Nanobody variants against a mycobacterial ACT domain-containing protein

Our target is an ACT domain-containing protein from Mycobacteriaceae, or possibly one domain of it: MERCEPHALTVEFDSSDHTQTLLRFAADLHRRRITITALSFTVPATERVRIDAEFIATGRQALTAQRTLQGRIGVLRTALRVPV

Our starting binder is a nanobody: EVQLVESGGGLVQPGGSLTLSCAASGFTYSNYLSAWYRQAPGKKRELVAGITDNGSTHYDDSVKGRFTISRDNAKNSVYLQMNSLRAEDTAVYYCARLDFRVGLTVKMVWGQGTLVTVSS

Folding the sequences together gives this model.
């Protein structure tokens, strides 16, 4: 039996179009029926895009979203956490 | 700090139309993502449409062809034109905005929401 719980997902992209990358990220989570509760966007000096998202989902939804994102072209790293 | 004010919600009949407005005030950047989300009673908040500062758009499949997102950068405003409204469009609609620049960490800002009721 799976319950909806808070999750935190970090994704790094190799992308030069920061705004389009963010829109596509939000759309991907929406396709998974994931409700984003907070979203942070960072572009360090290396020109990689870092997105930190918080959302409410089941553990299975969150893992599926992480795996789907790991397989997308341009995704360099993902990290999924359950906030304490 | 950026503040978002939604307006334009109300009661309409099925098949009717509404225009939602989202005005951003306070300090803003020229690079941004804006979106409309909605939350129906007993359901999760879901993405309806998004638009970027350069005009790229995205729509949920349930609203494609009926809803149009647009922007007016001179007024710092984003709009959602909703046509052919259905009972299932009944929800509180939230505007969200993320302003960003290279080298900054920014957080998405949410409005307080505006209620749309399609009478049925």
């Amino acid at each position: 039996m799976e319950r909806c719980e808070p999750h935190a997902l970090t994704v790094e992209f190799d992308s030069s179009d920061h705004t389009q990358t963010l829109l596509r990220f939000a759309a991907d989570l929406h396709r998974r029926r994931i409700t984003i509760t907070a979203l942070s966007f960072t572009v360090p000096a290396t020109e990689r895009v870092r997105i930190d998202a918080e959302f409410i989902a089941t553990g299975r939804q969150a893992l599926t979203a992480q795996r789907t994102l790991q397989g997308r072209i341009g995704v360099l790293r993902t990290a999924l956490r359950v906030p304490v | 700090e950026v503040q978002l004010v939604e307006s334009g919600g109300g009661l309409v009949q099925p098949g009717g139309s509404l225009t939602l407005s989202c005005a951003a005030s306070g300090f803003t950047y020229s690079n941004y993502l804006s979106a409309w989300y909605r939350q129906a009673p007993g359901k999760k908040r879901e993405l309806v449409a998004g638009i970027t500062d350069n005009g790229s758009t995205h729509y949920d499949d349930s609203v494609k062809g009926r809803f149009t997102i647009s922007r007016d950068n001179a007024k710092n405003s984003v709009y959602l034109q909703m046509n052919s409204l259905r009972a299932e469009d009944t929800a509180v609609y939230y505007c969200a905005r993320l302003d960003f620049r290279v080298g900054l960490t920014v957080k998405m800002v949410w409005g307080q929401g505006t209620l749309v009721t399609v009478s049925s």

The site has two parts. A target helix presents residues from H18 to R31, and a target strand runs through L39, F41 and V43, with R33 and T35 in the loop between them. The nanobody lays CDR3 along the strand, while all three CDRs and part of the framework meet the helix. Numbering is sequential along each chain and follows no antibody scheme. All the structures and binding effects we discuss are computed predictions, not laboratory measurements.

Each mutant is made from the best design so far, the incumbent, and compared with it.

1. We begin with V106A in CDR3, where the valine shares a backbone hydrogen bond with target F41. Predicted affinity rises, and this mutant becomes the incumbent. Alanine keeps the bond, while binder K44 gains a hydrogen bond to the backbone of target R33 and binder L98 reaches target L39. Perhaps valine's branching, right next to the backbone, keeps the loop from settling against the target.

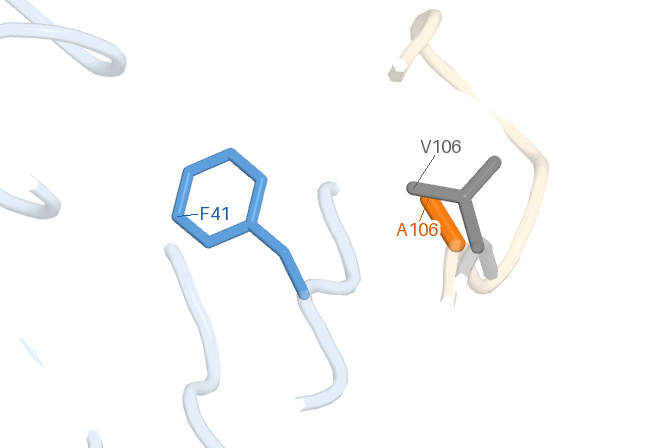
V106A beside target F41, with the old side chain in gray, the new one in orange and the target in blue. In every panel, a dashed line is a polar contact in that particular model; the discussion ignores those that don't recur across predictions.

2. At the same position, A106M puts a long side chain in place of the alanine paired with target F41. Predicted affinity is about the same, so alanine stays. Methionine makes the same backbone bond, which suggests that there is room here and that valine's drawback is more its shape than its size.

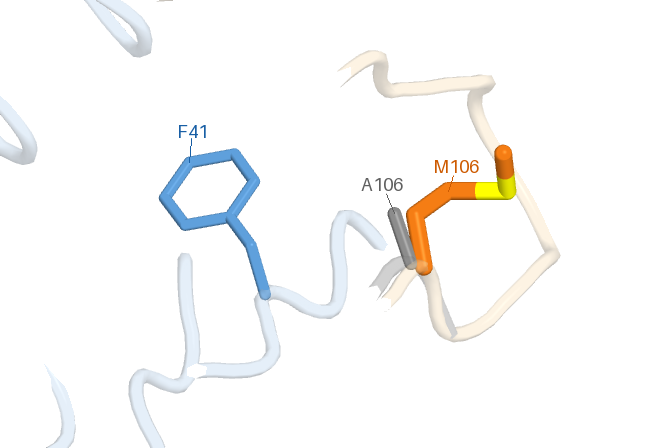
A106M, shown with target F41.

3. Over in CDR2, T52G removes a side chain that rests against T19 and L23 of the target helix. The substitution is predicted to destabilize the complex, and we keep threonine. The mutant cannot be placed reliably on the target, so we have no new contacts to inspect. Glycine probably gives up the packing and loosens the loop as well.

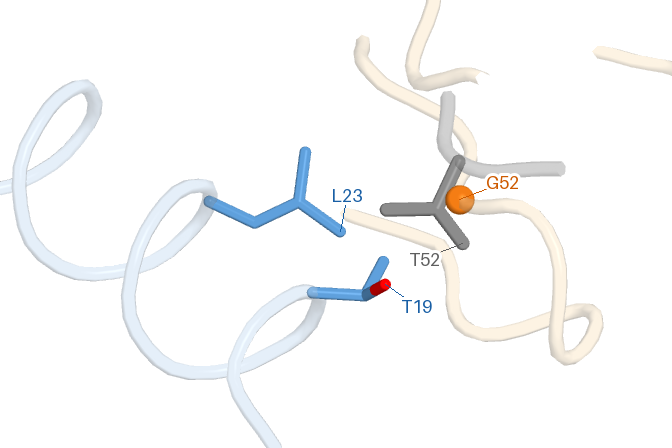
T52G beside target T19 and L23.

4. Now consider Y32L in CDR1, where the tyrosine only grazes target T19. Predicted affinity falls sharply, and the incumbent stands. No dependable binding arrangement emerges, and so faint a contact does not explain so large a loss. One possibility is that the aromatic ring braces the nanobody's own loops.

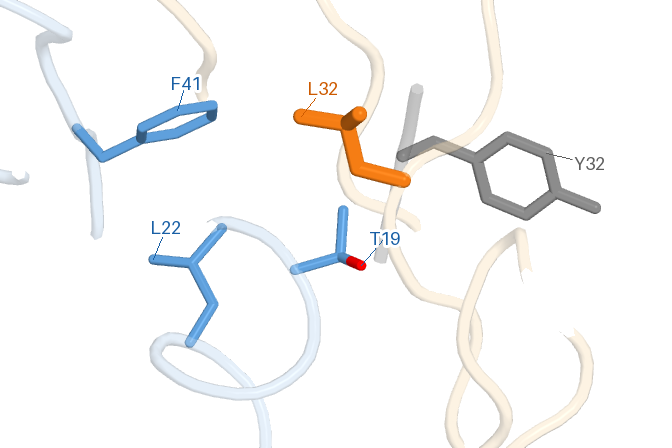
Y32L with target T19, L22 and F41.

5. V102P/A106V changes two CDR3 residues, a valine lying against target V43 and the alanine paired with target F41. Predicted affinity is lower, and neither substitution is kept. The mutant's placement is uncertain. Restoring V106 undoes our first step and plausibly contributes, while proline may restrict the loop, but we cannot separate their effects.

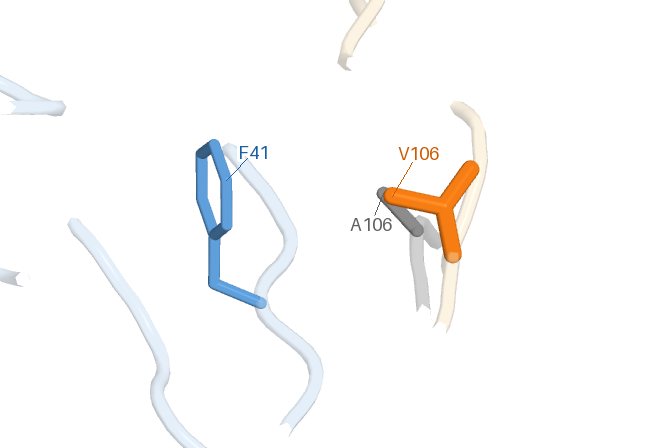
The A106V substitution beside target F41.

6. With K107Y, we replace a CDR3 lysine that brushes target L39 and S40. Predicted affinity is essentially unchanged, and lysine remains. The tyrosine leans on target S40, and binder F100 and V102 pick up contacts with target V43 and A45, respectively. Notice that additional contacts need not add up to a better design.

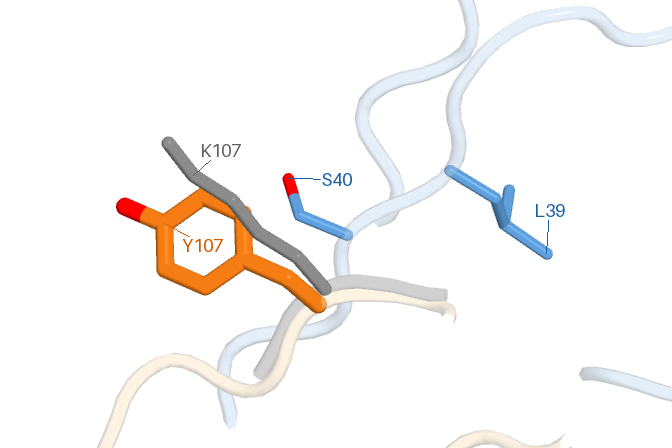
K107Y alongside target L39 and S40.

7. Next is F100L. This CDR3 phenylalanine spans both parts of the site, touching target H18 and T19 on the helix and F41 on the strand. Predicted affinity falls, so phenylalanine is retained. The modelled complex is too uncertain to show what leucine touches. Although hydrophobic, it presumably lacks the reach and flat face that let the ring fill this space.

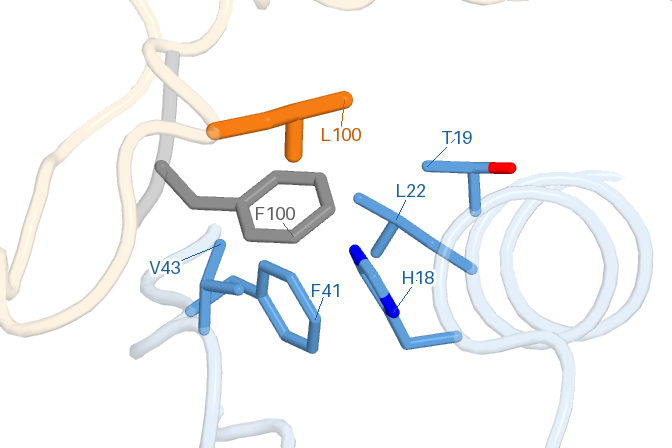
F100L among target H18, T19, L22, F41 and V43.

8. L33G/V102E alters a CDR1 leucine seated against target L22 and L23, together with the CDR3 valine on target V43. The pair is predicted to destabilize the complex severely, and we set it aside. There is no trustworthy geometry for this mutant. Glycine strips away a hydrophobic side chain and glutamate brings charge to a nonpolar contact, so either or both could be responsible.

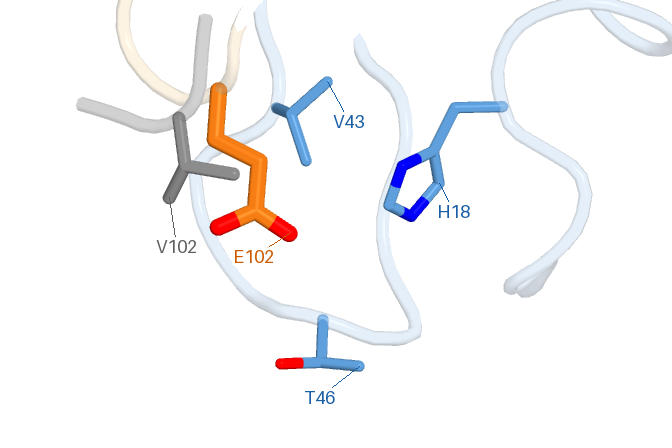
The V102E substitution with target H18, V43 and T46.

9. F100M returns us to the ring that contacts target H18, T19 and F41. Predicted affinity is much lower, and the incumbent is unchanged. We get no reliable picture of how methionine sits. Taken with the leucine result, this suggests that the position needs a rigid aromatic shape, which a flexible chain imitates poorly.

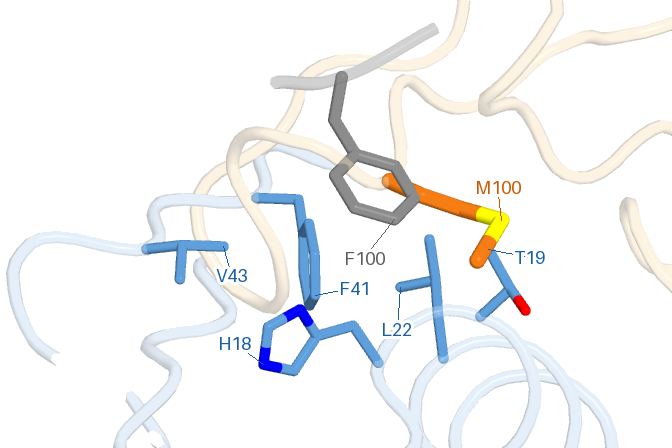
F100M laid onto the earlier design's pose, with target H18, T19, L22, F41 and V43.

10. D53N takes the charge off a CDR2 residue in glancing contact with target T19. Predicted affinity is higher, and we carry N53 forward along with A106. Asparagine touches that threonine just as lightly, though binder F100 now reaches target V43. The local contacts do not explain the gain. A neutral amide may simply cost less than a carboxylate to shield partly from water.

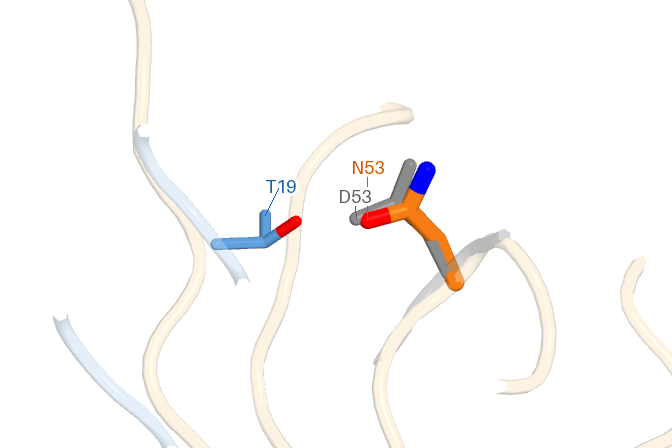
D53N next to target T19.

11. Further along CDR2, S56G replaces a serine that hydrogen-bonds to target Q20. Predicted affinity holds about level, and serine stays. Glycine loses the bond and only skims target L23. That bond seems to be worth little on balance, as is common when water can satisfy the same groups.

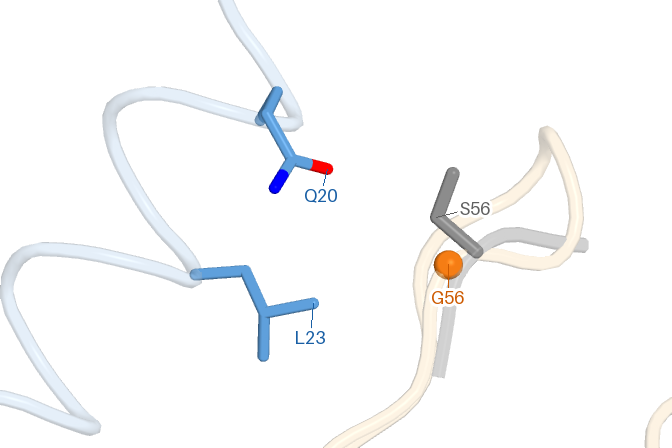
S56G with target Q20 and L23.

12. Back in CDR3, T105N exchanges one polar side chain for another, at a threonine hydrogen-bonded to target T42. This is predicted to destabilize the complex, so we keep threonine. Asparagine still bonds to the same partner, leaving the loss unexplained by contacts. Threonine's preference for an extended backbone may help at this point in the loop.

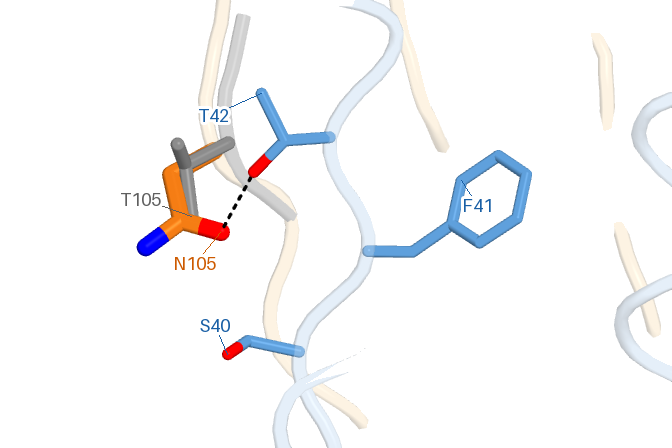
T105N opposite target S40, F41 and T42.

13. S56D/H58Y changes two CDR2 residues facing the helix: the serine bonds to target Q20, and the histidine lies over target L23 and A27. Predicted affinity rises, and both substitutions join the incumbent. Aspartate rests against target Q20, while tyrosine keeps the histidine's contacts and extends to target H30. Broader coverage of the helix is a plausible reason, but neither substitution is tested alone, so the credit belongs to the pair.

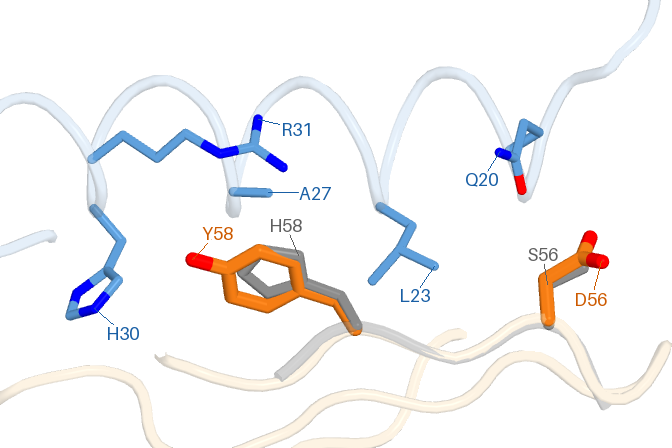
S56D/H58Y with target Q20, L23, A27, H30 and R31.

14. Now take G103P, at a CDR3 glycine whose backbone hydrogen-bonds to that of target V43. Predicted affinity falls steeply, and glycine remains. No convincing bound structure is obtained. Proline has no amide hydrogen to donate and allows few backbone angles, so it likely disrupts either the pairing with the strand or the loop shape that supports it.

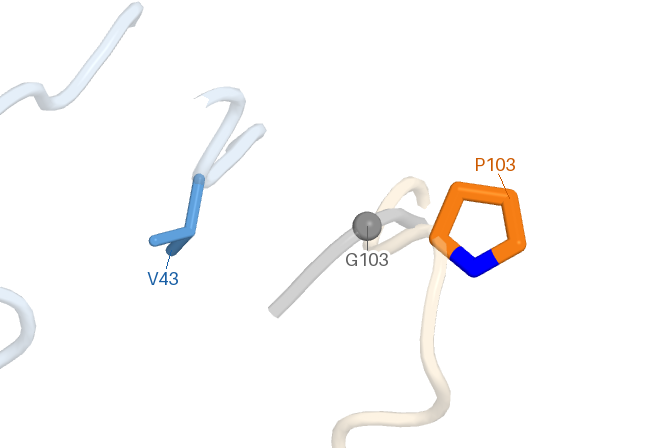
G103P beside target V43.

15. T57V swaps a hydroxyl for a methyl group on a CDR2 residue at the fringe of target L23. There is no appreciable change in predicted affinity, and the incumbent stands. Valine makes the same marginal contact, so this position appears indifferent to the choice between two similarly shaped side chains.

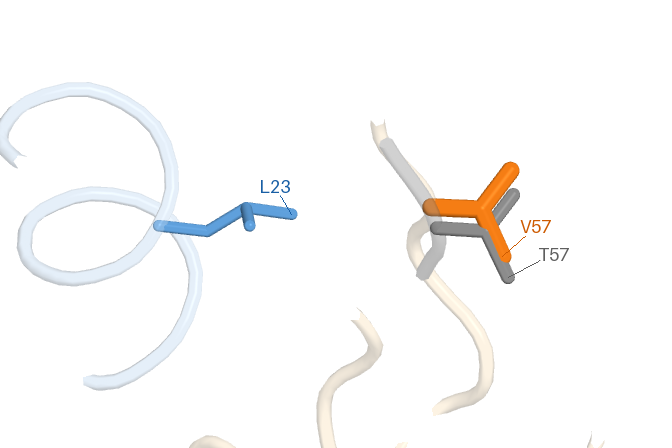
T57V near target L23.

16. G50L adds a side chain in CDR2, where glycine has only slight contact with target L23. The substitution is predicted to stabilize the complex, giving us a new incumbent. Leucine nestles against target L23 and A26, probably filling a hydrophobic gap. Its neighbors adjust: binder Y37 meets target T35, binder F100 trades target V43 for L22, and binder Y58 lets go of target L23.

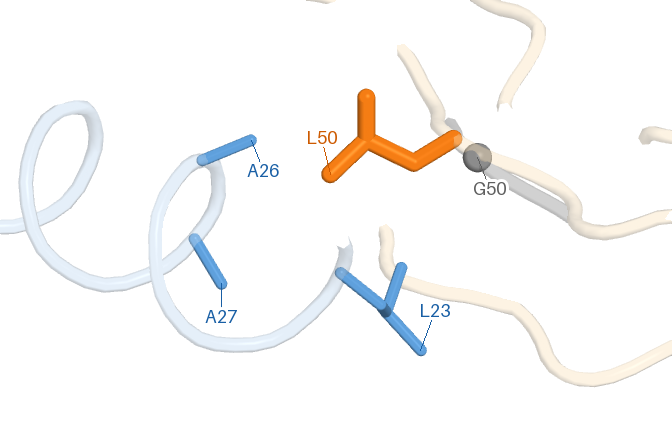
G50L facing target L23, A26 and A27.

17. S34T/L50G changes a CDR1 serine with no persistent target contact, along with the leucine against target L23 and A26. Predicted affinity is lower, and neither substitution is adopted. Glycine hardly reaches target L23, and binder Y58 returns to that residue. Binder Y37 loses target T35, and binder D60 loses a salt bridge to target R33. Binder D56 still touches target Q20, but gives up a hydrogen bond it makes there in the incumbent and sits near the like charge of target D17. Given the previous mutant, reopening the gap is the likely cause, though S34T may contribute.

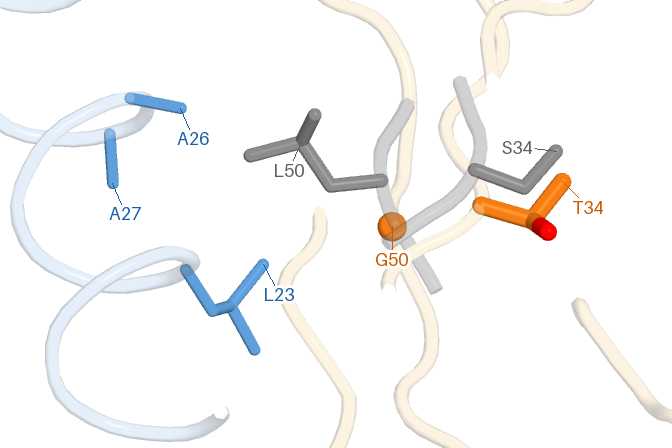
S34T/L50G with target L23, A26 and A27.

The best design overall is mutant 16, which carries G50L/D53N/S56D/H58Y/V106A. Its predicted affinity is much higher than that of the start, and its interface is modelled with confidence.

Here is its sequence: EVQLVESGGGLVQPGGSLTLSCAASGFTYSNYLSAWYRQAPGKKRELVALITNNGDTYYDDSVKGRFTISRDNAKNSVYLQMNSLRAEDTAVYYCARLDFRVGLTAKMVWGQGTLVTVSS

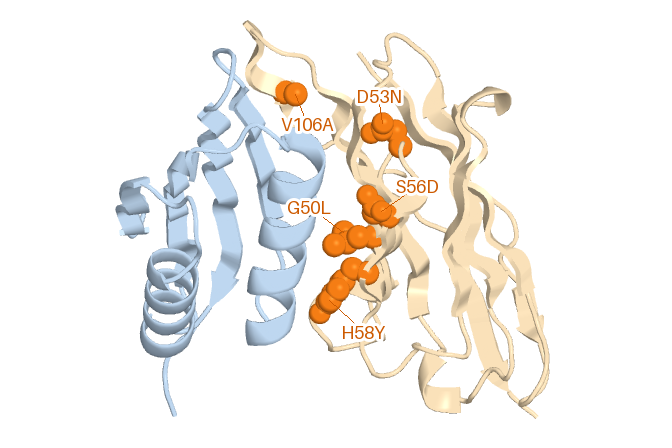
The whole final complex, with the target in pale blue, the binder in pale orange and the side chains that differ from the start as orange spheres.

So what does this target want from a binder? Along the helix, the predictions favor close, largely hydrophobic packing. Binder L33, L50 and T52 surround target L23, and an aromatic ring at binder position 100 bridges the helix and target F41. Binder D56 and Y58 are favored as a pair, the first bonding to target Q20 and the second covering target A27, H30 and R31. At binder position 53, neutral asparagine is preferred to aspartate. The framework takes part too, with binder Y37 and R45 at target T35, binder L47 at target H30, and binder D60 at target H30 and R33, although no mutant tests those positions.

Along the strand, the predictions favor backbone pairing of binder G103, A106 and M108 with target V43, F41 and L39, with binder L98 packed alongside. In the binder, position 105 does better with threonine than asparagine, and position 106 accepts alanine or methionine more readily than valine.

As for what to avoid in the binder, the predictions argue against proline at 103, glycine at 50 or 52, and aliphatic replacements for the rings at 32 and 100. They also support keeping L33 and V102, though these are changed only in double mutants. The single substitutions at 56, 57 and 107 make little difference, even when contacts come or go, so the fit of a side chain appears to matter more than how many neighbors it touches.